The target is a bacterial dTTP/UTP pyrophosphatase.

Target sequence: MASASPRRQDLLDALGIKYKSVPAELDEHFFPGELPRKAAERVAREKAEAVARNFEHGLILAADTIVVCDGKVLGKPQDEDDAFLMLSHLSGKSHEVITAVCIKDIDQAESEVESEVTRVYFRSLSPMEIRTYISSGEAMDKAGAYGIQGLGSVFVERIDGCYFNVVGLPISRVYGMLARRGTNILRNE

Starting minibinder sequence: NEREEIERALADLIEMIEVFRRYLKRFIKEGEEAPEESLELLIDFHANIIRSFEELQEKVEELQQ

Predicted structure:
């Protein structure tokens, strides 16, 4: 797994999947005019390639998650004031969470990239609620300044799509991608 | 009661104004280096402050009744 995300590790752990967690060290840039979904797919591929250089065999799983609201990509907040503005922007609206997944097969010198979009609906948030959430420290390492697990769950009225995609890894899609490559995680074979 | 509601709304508005002030000051200091997305968030947040202020005015006007 080419990710430092504890949330993605928790999801894989819950499935009993054996993996090595190796962070990908790269600068996650969006290019001017690049569609958000395509940017997430490109970044996921770049993460997989960066990690793959350290291994001679196996499958590399990489992911990238972005938040898009009113056509604008929201990254990780730079500080608590940035987090406050981001949550204020999401308040009372819906937004898209896009997670791209790349599976790199080192042995076959092949890669496959797919992405999943889930729409998330926030209730209206008061400034006090926003400040209290930011004070928890939960906001700062997440795109859009929130996580649907943990304390951020109280902001979400509903979703249209995959919950696990919002967490950071669309498990059903990943399962299908792995199964097509001969890996069946339900059978642990 | 209505007075407590007004005090909470005022406190919320003050918090938003202080966040706006700090963010704007940073934005002006960074100049051309500031991300374009930061300007859009700032403009949207300014609109949110205006709405919050209008809501406070409505609550105060209700005291006349």
């Amino acid at each position: 797994m080419a990710s430092a995300s504890p949330r993605r590790q928790d999801l894989l752990d819950a499935l009993g999947i054996k993996y090595k967690s190796v962070p990908a060290e790269l600068d996650e840039h969006f290019f001017p005019g690049e569609l958000p979904r395509k940017a997430a797919e490109r970044v996921a591929r770049e993460k997989a390639e960066a990690v793959a250089r350290n291994f001679e065999h196996g499958l590399i799983l990489a992911a990238d998650t972005i938040v898009v609201c009113d056509g604008k990509v929201l990254g990780k907040p730079q500080d608590e004031d940035d987090a406050f503005l981001m949550l204020s922007h999401l308040s009372g609206k819906s937004h898209e969470v896009i997670t791209a997944v790349c599976i790199k097969d080192i042995d076959q010198a092949e890669s496959e990239v797919e992405s999943e979009v889930t729409r998330v609906y926030f209730r209206s948030l008061s400034p006090m609620e926003i400040r209290t959430y930011i004070s928890s420290g939960e906001a700062m390492d997440k795109a859009g300044a929130y996580g649907i697990q943990g304390l951020g769950s109280v902001f979400v009225e509903r979703i249209d799509g995959c919950y696990f995609n919002v967490v950071g890894l669309p498990i059903s899609r990943v399962y299908g991608m792995l199964a097509r490559r001969g890996t069946n995680i339900l059978r642990n074979e | 009661n209505e007075r407590e509601e007004i005090e909470r709304a005022l406190a919320d508005l003050i918090e938003m104004i202080e966040v706006f002030r700090r963010y704007l000051k940073r934005f002006i200091k960074e100049g051309e280096e500031a991300p374009e997305e930061s300007l859009e968030l700032l403009i949207d947040f300014h609109a949110n402050i205006i709405r919050s202020f209008e809501e406070l005015q409505e609550k105060v006007e209700e005291l006349q009744q």

All structures and outcomes here are computed predictions, and none has been tested experimentally.

The first variant, A47G in the binder's second helix, ranks about level with the starting design. Neither alanine nor glycine makes lasting contact with the target, which probably explains the indifference. Binder Arg26 gains a hydrogen bond to target Gln78, but the start remains the running best.

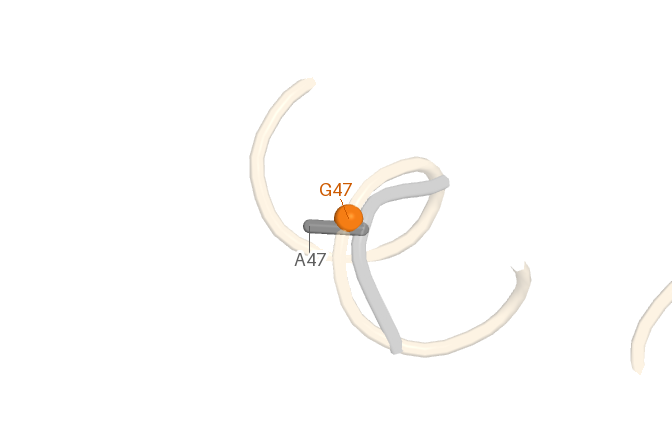
The A47G site, with no target residue near enough to draw; close-ups show old side chains in gray, new ones in orange and target residues in blue. Dashes in these pictures mark polar contacts in a single prediction; some don't hold up in repeat predictions, and the text doesn't count them.

L41I, also in the second helix, ranks worse and is dropped. Leucine rests against target Leu74 and His89, whereas isoleucine keeps His89 but trades Leu74 for Leu85. Both are hydrophobic, so the difference is probably shape: isoleucine branches closer to the backbone.

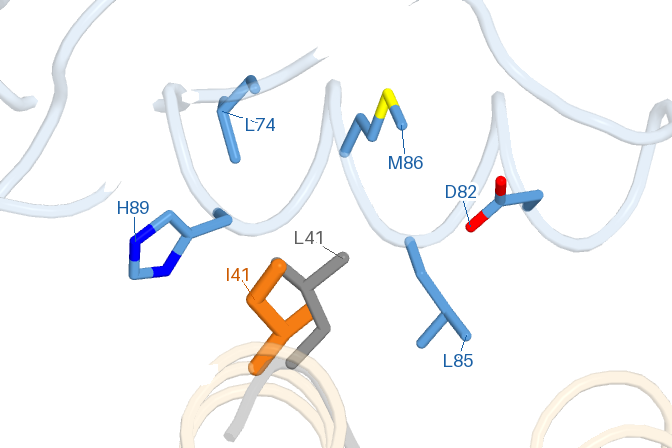
L41I with target Leu74, Leu85 and His89.

Further along that helix, N48Q is computed to be favorable and becomes the running best. Asparagine only grazes target Ser88, while glutamine lies against it and hydrogen-bonds to its backbone. The extra methylene seems to bring the amide within reach. Elsewhere, binder Pro35 and Glu37 meet target Gln78 and Leu74, respectively, and binder Leu41 shifts from Leu74 to Met86.

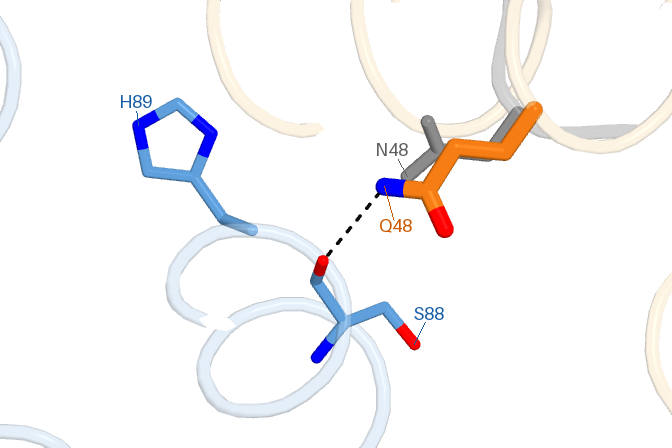
N48Q with target Ser88 and His89.

The pairing of D12I in the first helix with D44L in the second ranks far worse and is discarded. Binder Asp12 had lain against target Pro127, and binder Asp44 had hydrogen-bonded to target His89, which leucine's side chain cannot do. The variant has no reliable placement on the target, and either change could be responsible.

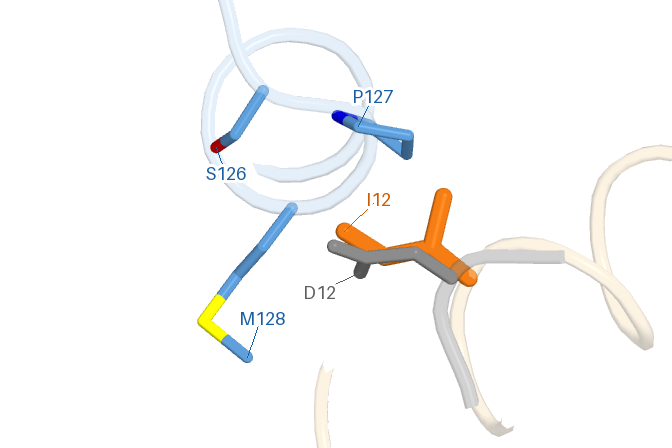
D12I, overlaid on the earlier pose, with target Ser126, Pro127 and Met128.

E30D, in the first helix, is computed to be unfavorable and is not kept. Glutamate brushes target Gln78, and the shorter aspartate has no stable partner. Binder Glu15, Pro35 and Glu37 also lose packing against the target, though the slight original contact hardly explains why.

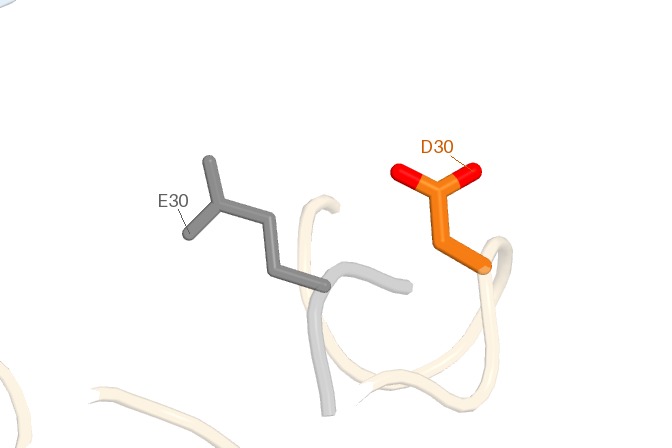
E30D, with the old binder overlaid on the new pose and no target residue near enough to draw.

Combining R26I in the first helix with D44A in the second ranks far worse, and the running best stands. The changes remove binder Arg26's salt bridge to target Asp79 and binder Asp44's hydrogen bond to target His89, and the complex is no longer modelled with confidence. Both variants lacking Asp44 fare badly, which hints at its importance, but each carries another change.

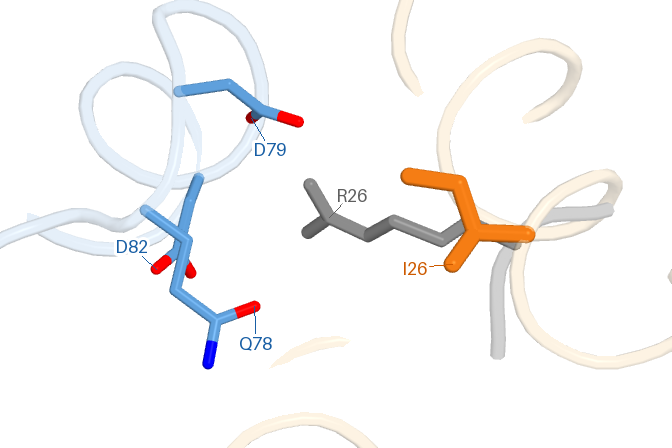
R26I with target Gln78, Asp79 and Asp82.

L41T, in the second helix, is computed to be strongly unfavorable and is rejected. In the running best, this leucine sits against target Leu85, Met86 and His89; with threonine, no dependable pose emerges. Threonine branches early like isoleucine and is also smaller and more polar, so it probably covers this largely hydrophobic patch poorly.

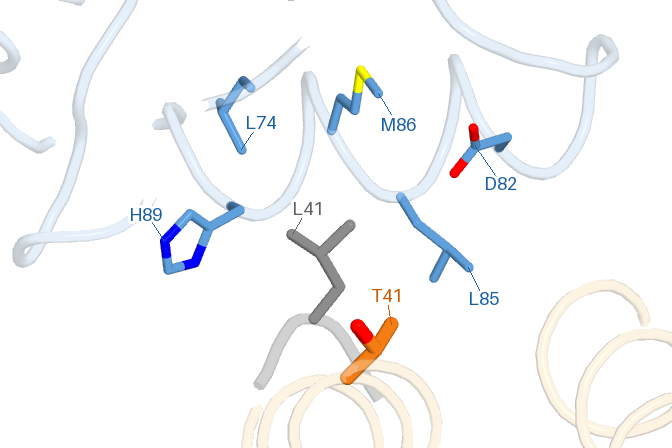
L41T with target Leu85, Met86 and His89.

Together, the first-helix changes R22K and E30L leave the ranking essentially unchanged and are not adopted. Lysine still lies against target Asp81, losing arginine's salt bridge to it but also avoiding the like charge of target Arg131. These effects may cancel. Binder Leu30 loses the faint contact with target Gln78, apparently at little cost.

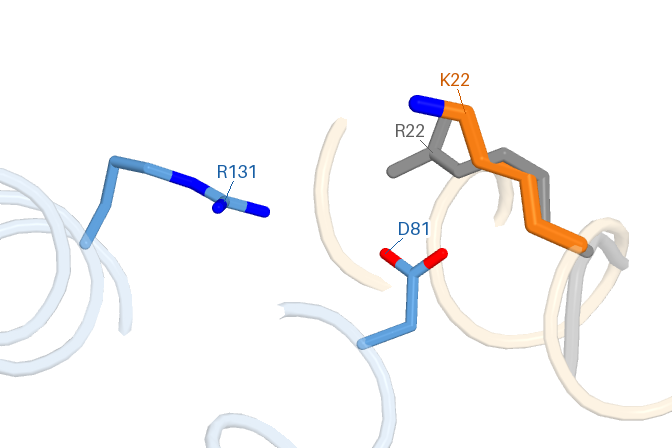
R22K with target Asp81 and Arg131.

With Q48M in the second helix, the design ranks worse, so glutamine stays. Methionine still packs against target Ser88 but lacks the hydrogen bond to its backbone. Taken with the asparagine result, this suggests that the position needs both reach and a polar tip.

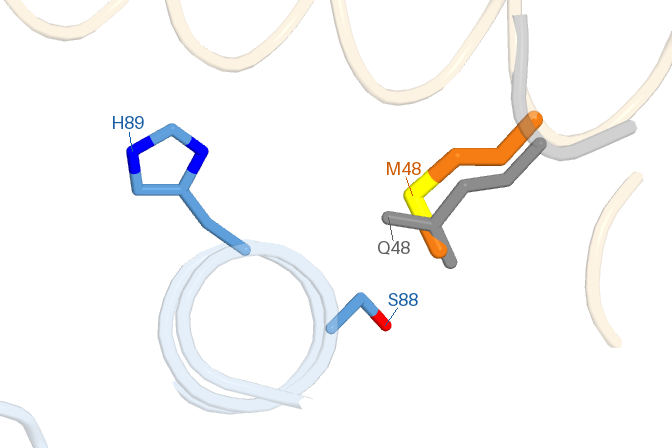
Q48M with target Ser88 and His89.

E15I in the first helix, combined with E40G in the second, ranks better, and both changes enter the running best. Isoleucine gives up glutamate's salt bridge to target Arg131 but still packs against that residue and Phe84, and adds target Pro127 and Met128. Glycine, which only skims target Lys72, removes a negative charge from beside target Asp70. Broader hydrophobic contact and reduced repulsion are both plausible benefits, and their contributions cannot be separated. Binder Leu41 also moves from target Met86 back to Leu74.

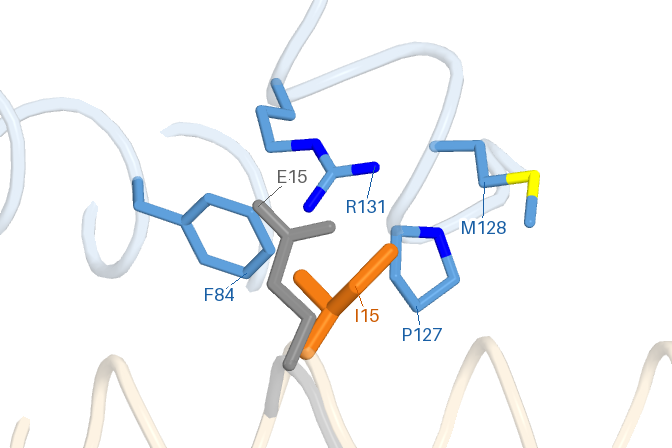
E15I with target Phe84, Pro127, Met128 and Arg131.

F45A, in the second helix, ranks far worse and is set aside. The phenylalanine ring covers target Phe84, Leu85 and Ser88, and without it the binder's position becomes uncertain. A methyl group is probably too small to fill this central part of the interface.

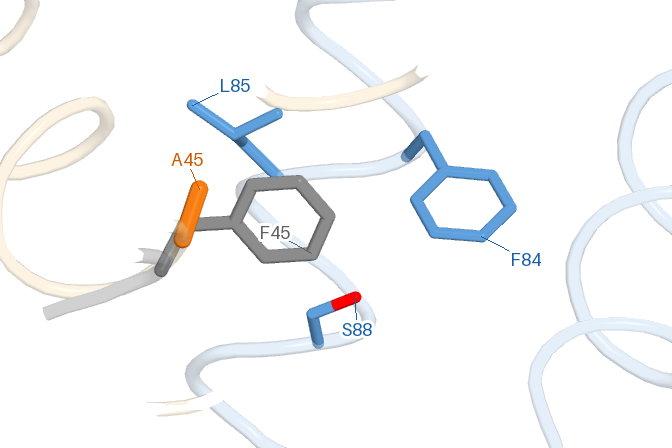
F45A, overlaid on the earlier pose, with target Phe84, Leu85 and Ser88.

E37Y, early in the second helix, is computed to be favorable and gives a new running best. Glutamate has only glancing contact with target Val73, Leu74, Gly75 and Met86. Tyrosine settles against target Leu74, Asp82 and Met86 and hydrogen-bonds to Asp82, so its ring and hydroxyl appear well matched to a mixed hydrophobic and acidic surface. Binder Leu41 also regains target Met86, and binder Asp44 packs against target His89.

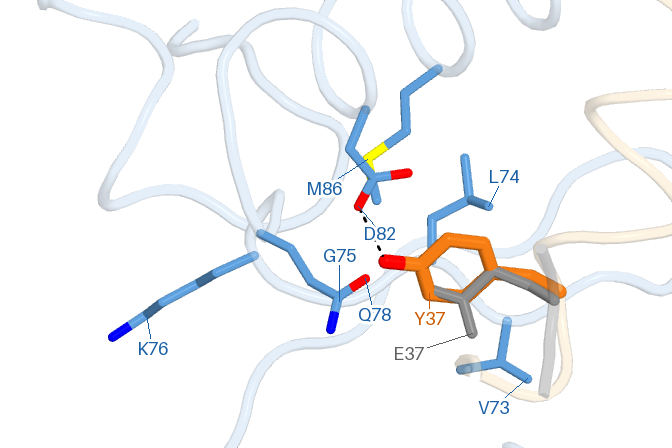
E37Y with target Leu74, Asp82 and Met86.

At the same position, Y37R ranks worse, and tyrosine is retained. Arginine forms a salt bridge with target Asp82 but gives up the ring's packing. Binder Arg26 loses its own bridge to Asp82, perhaps through competition, while binder Pro35 and Leu41 lose target Gln78 and Met86, respectively. Charge pairing alone seems a poor substitute here.

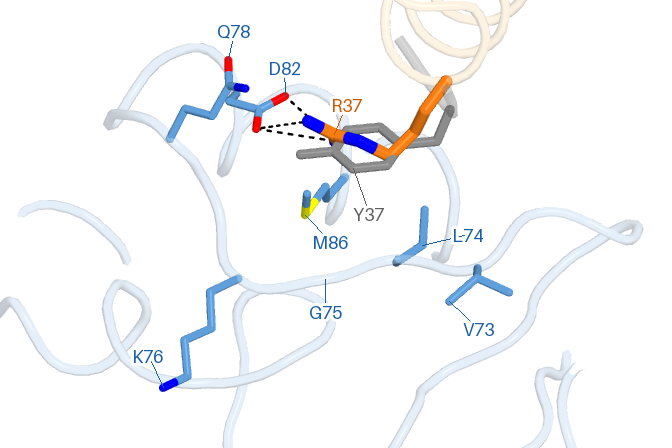
Y37R with target Leu74, Asp82 and Met86.

A9D in the first helix with F45L in the second is computed to be roughly neutral and is not carried forward. Binder position 9 has no persistent target contact either way. Leu45 retains only target Leu85, but binder Met16 and Leu42 now reach target Phe84 and Leu85, respectively, and binder Asp12 hydrogen-bonds to the backbone of target Met128. Leucine may supply enough bulk for its neighbors to compensate, where alanine does not.

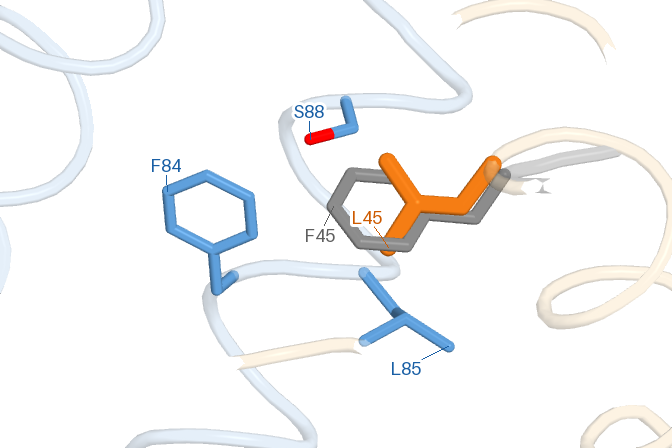
F45L with target Phe84, Leu85 and Ser88.

The variant carrying D12N and Y23S, both in the first helix, ranks far worse and is not retained. Binder Asp12 had touched target Pro127, while binder Tyr23 had lain across target Asp81, Asp82 and Leu85 and hydrogen-bonded to Asp82. Serine keeps a hydroxyl but lacks the ring's reach and surface. No convincing pose remains, and this variant alone cannot assign the loss to either change.

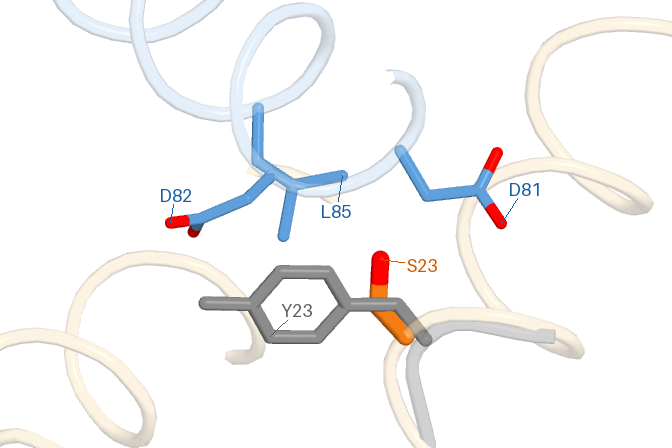
Y23S, overlaid on the earlier pose, with target Asp81, Asp82 and Leu85.

I15D in the first helix, together with L41Y in the second, is computed to be strongly unfavorable, leaving the running best in place. Aspartate forms a salt bridge to target Arg131 but loses isoleucine's packing on Phe84, Pro127, Met128 and Arg131. Binder Tyr41 keeps leucine's partners, yet binder Tyr37 no longer packs on target Leu74 and Asp82, and binder Arg26 loses its bridge to Asp82. Lost hydrophobic contact and crowding by the larger ring could each contribute.

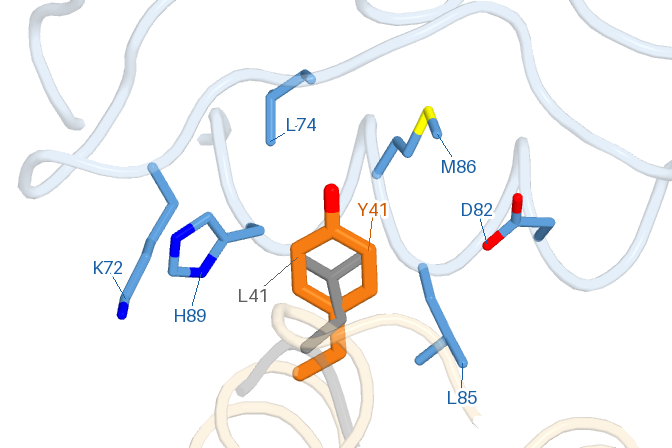
L41Y with target Leu74, Leu85, Met86 and His89.

On its own, the first-helix change D12N ranks about the same as the running best and is not adopted. Asparagine keeps the contact with target Pro127 and adds a hydrogen bond to the backbone of target Met128, without evident benefit. This tolerance points to Y23S as the likely cause of the earlier pair's large loss.

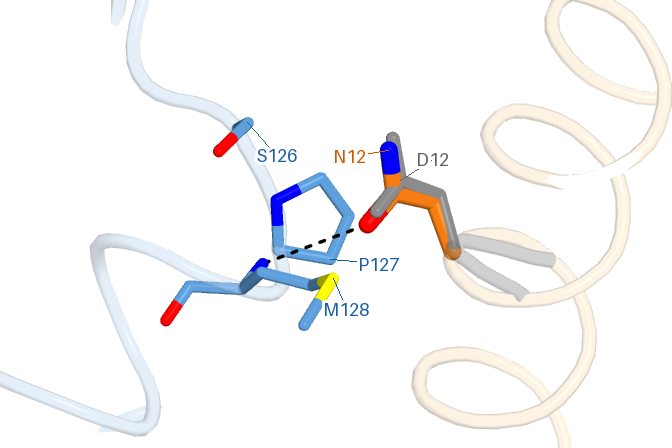
D12N with target Pro127 and Met128.

The best design overall carries E15I, E37Y, E40G and N48Q. It ranks far better than the start, and its interface is predicted with confidence.

Final sequence: NEREEIERALADLIIMIEVFRRYLKRFIKEGEEAPEYSLGLLIDFHAQIIRSFEELQEKVEELQQ

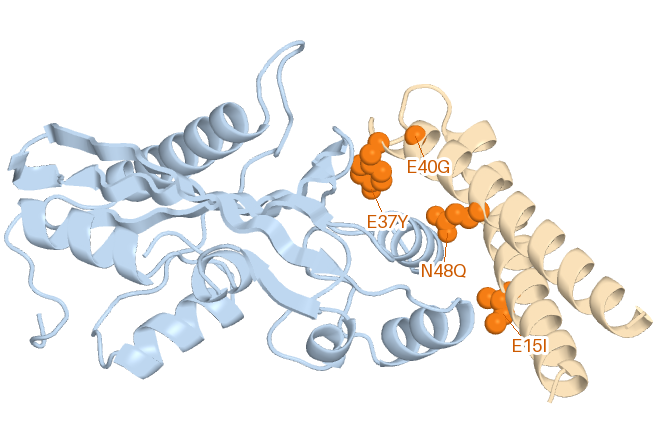
The final complex, with the target in pale blue, the binder in pale orange and side chains that differ from the start as orange spheres.

The predictions favor a binder that covers the target helix from Asp81 to His89 with well-fitted hydrophobic side chains. Leucine suits binder position 41, and position 45 needs bulk, with phenylalanine or apparently leucine serving. Tyrosines at 23 and 37 combine packing with hydrogen bonds to target Asp82, and glutamine at 48 reaches the backbone of target Ser88. With less certainty, because they were changed only in pairs, the predictions also favor binder Ile15 against target Phe84, Pro127 and Met128, Arg26 beside target Asp79 and Asp82, Asp44 facing target His89, and no acid at binder position 40. They disfavor isoleucine or threonine at binder position 41, small side chains at 45 and probably 23, the loss of the amide at 48, and trading broad packing for a salt bridge.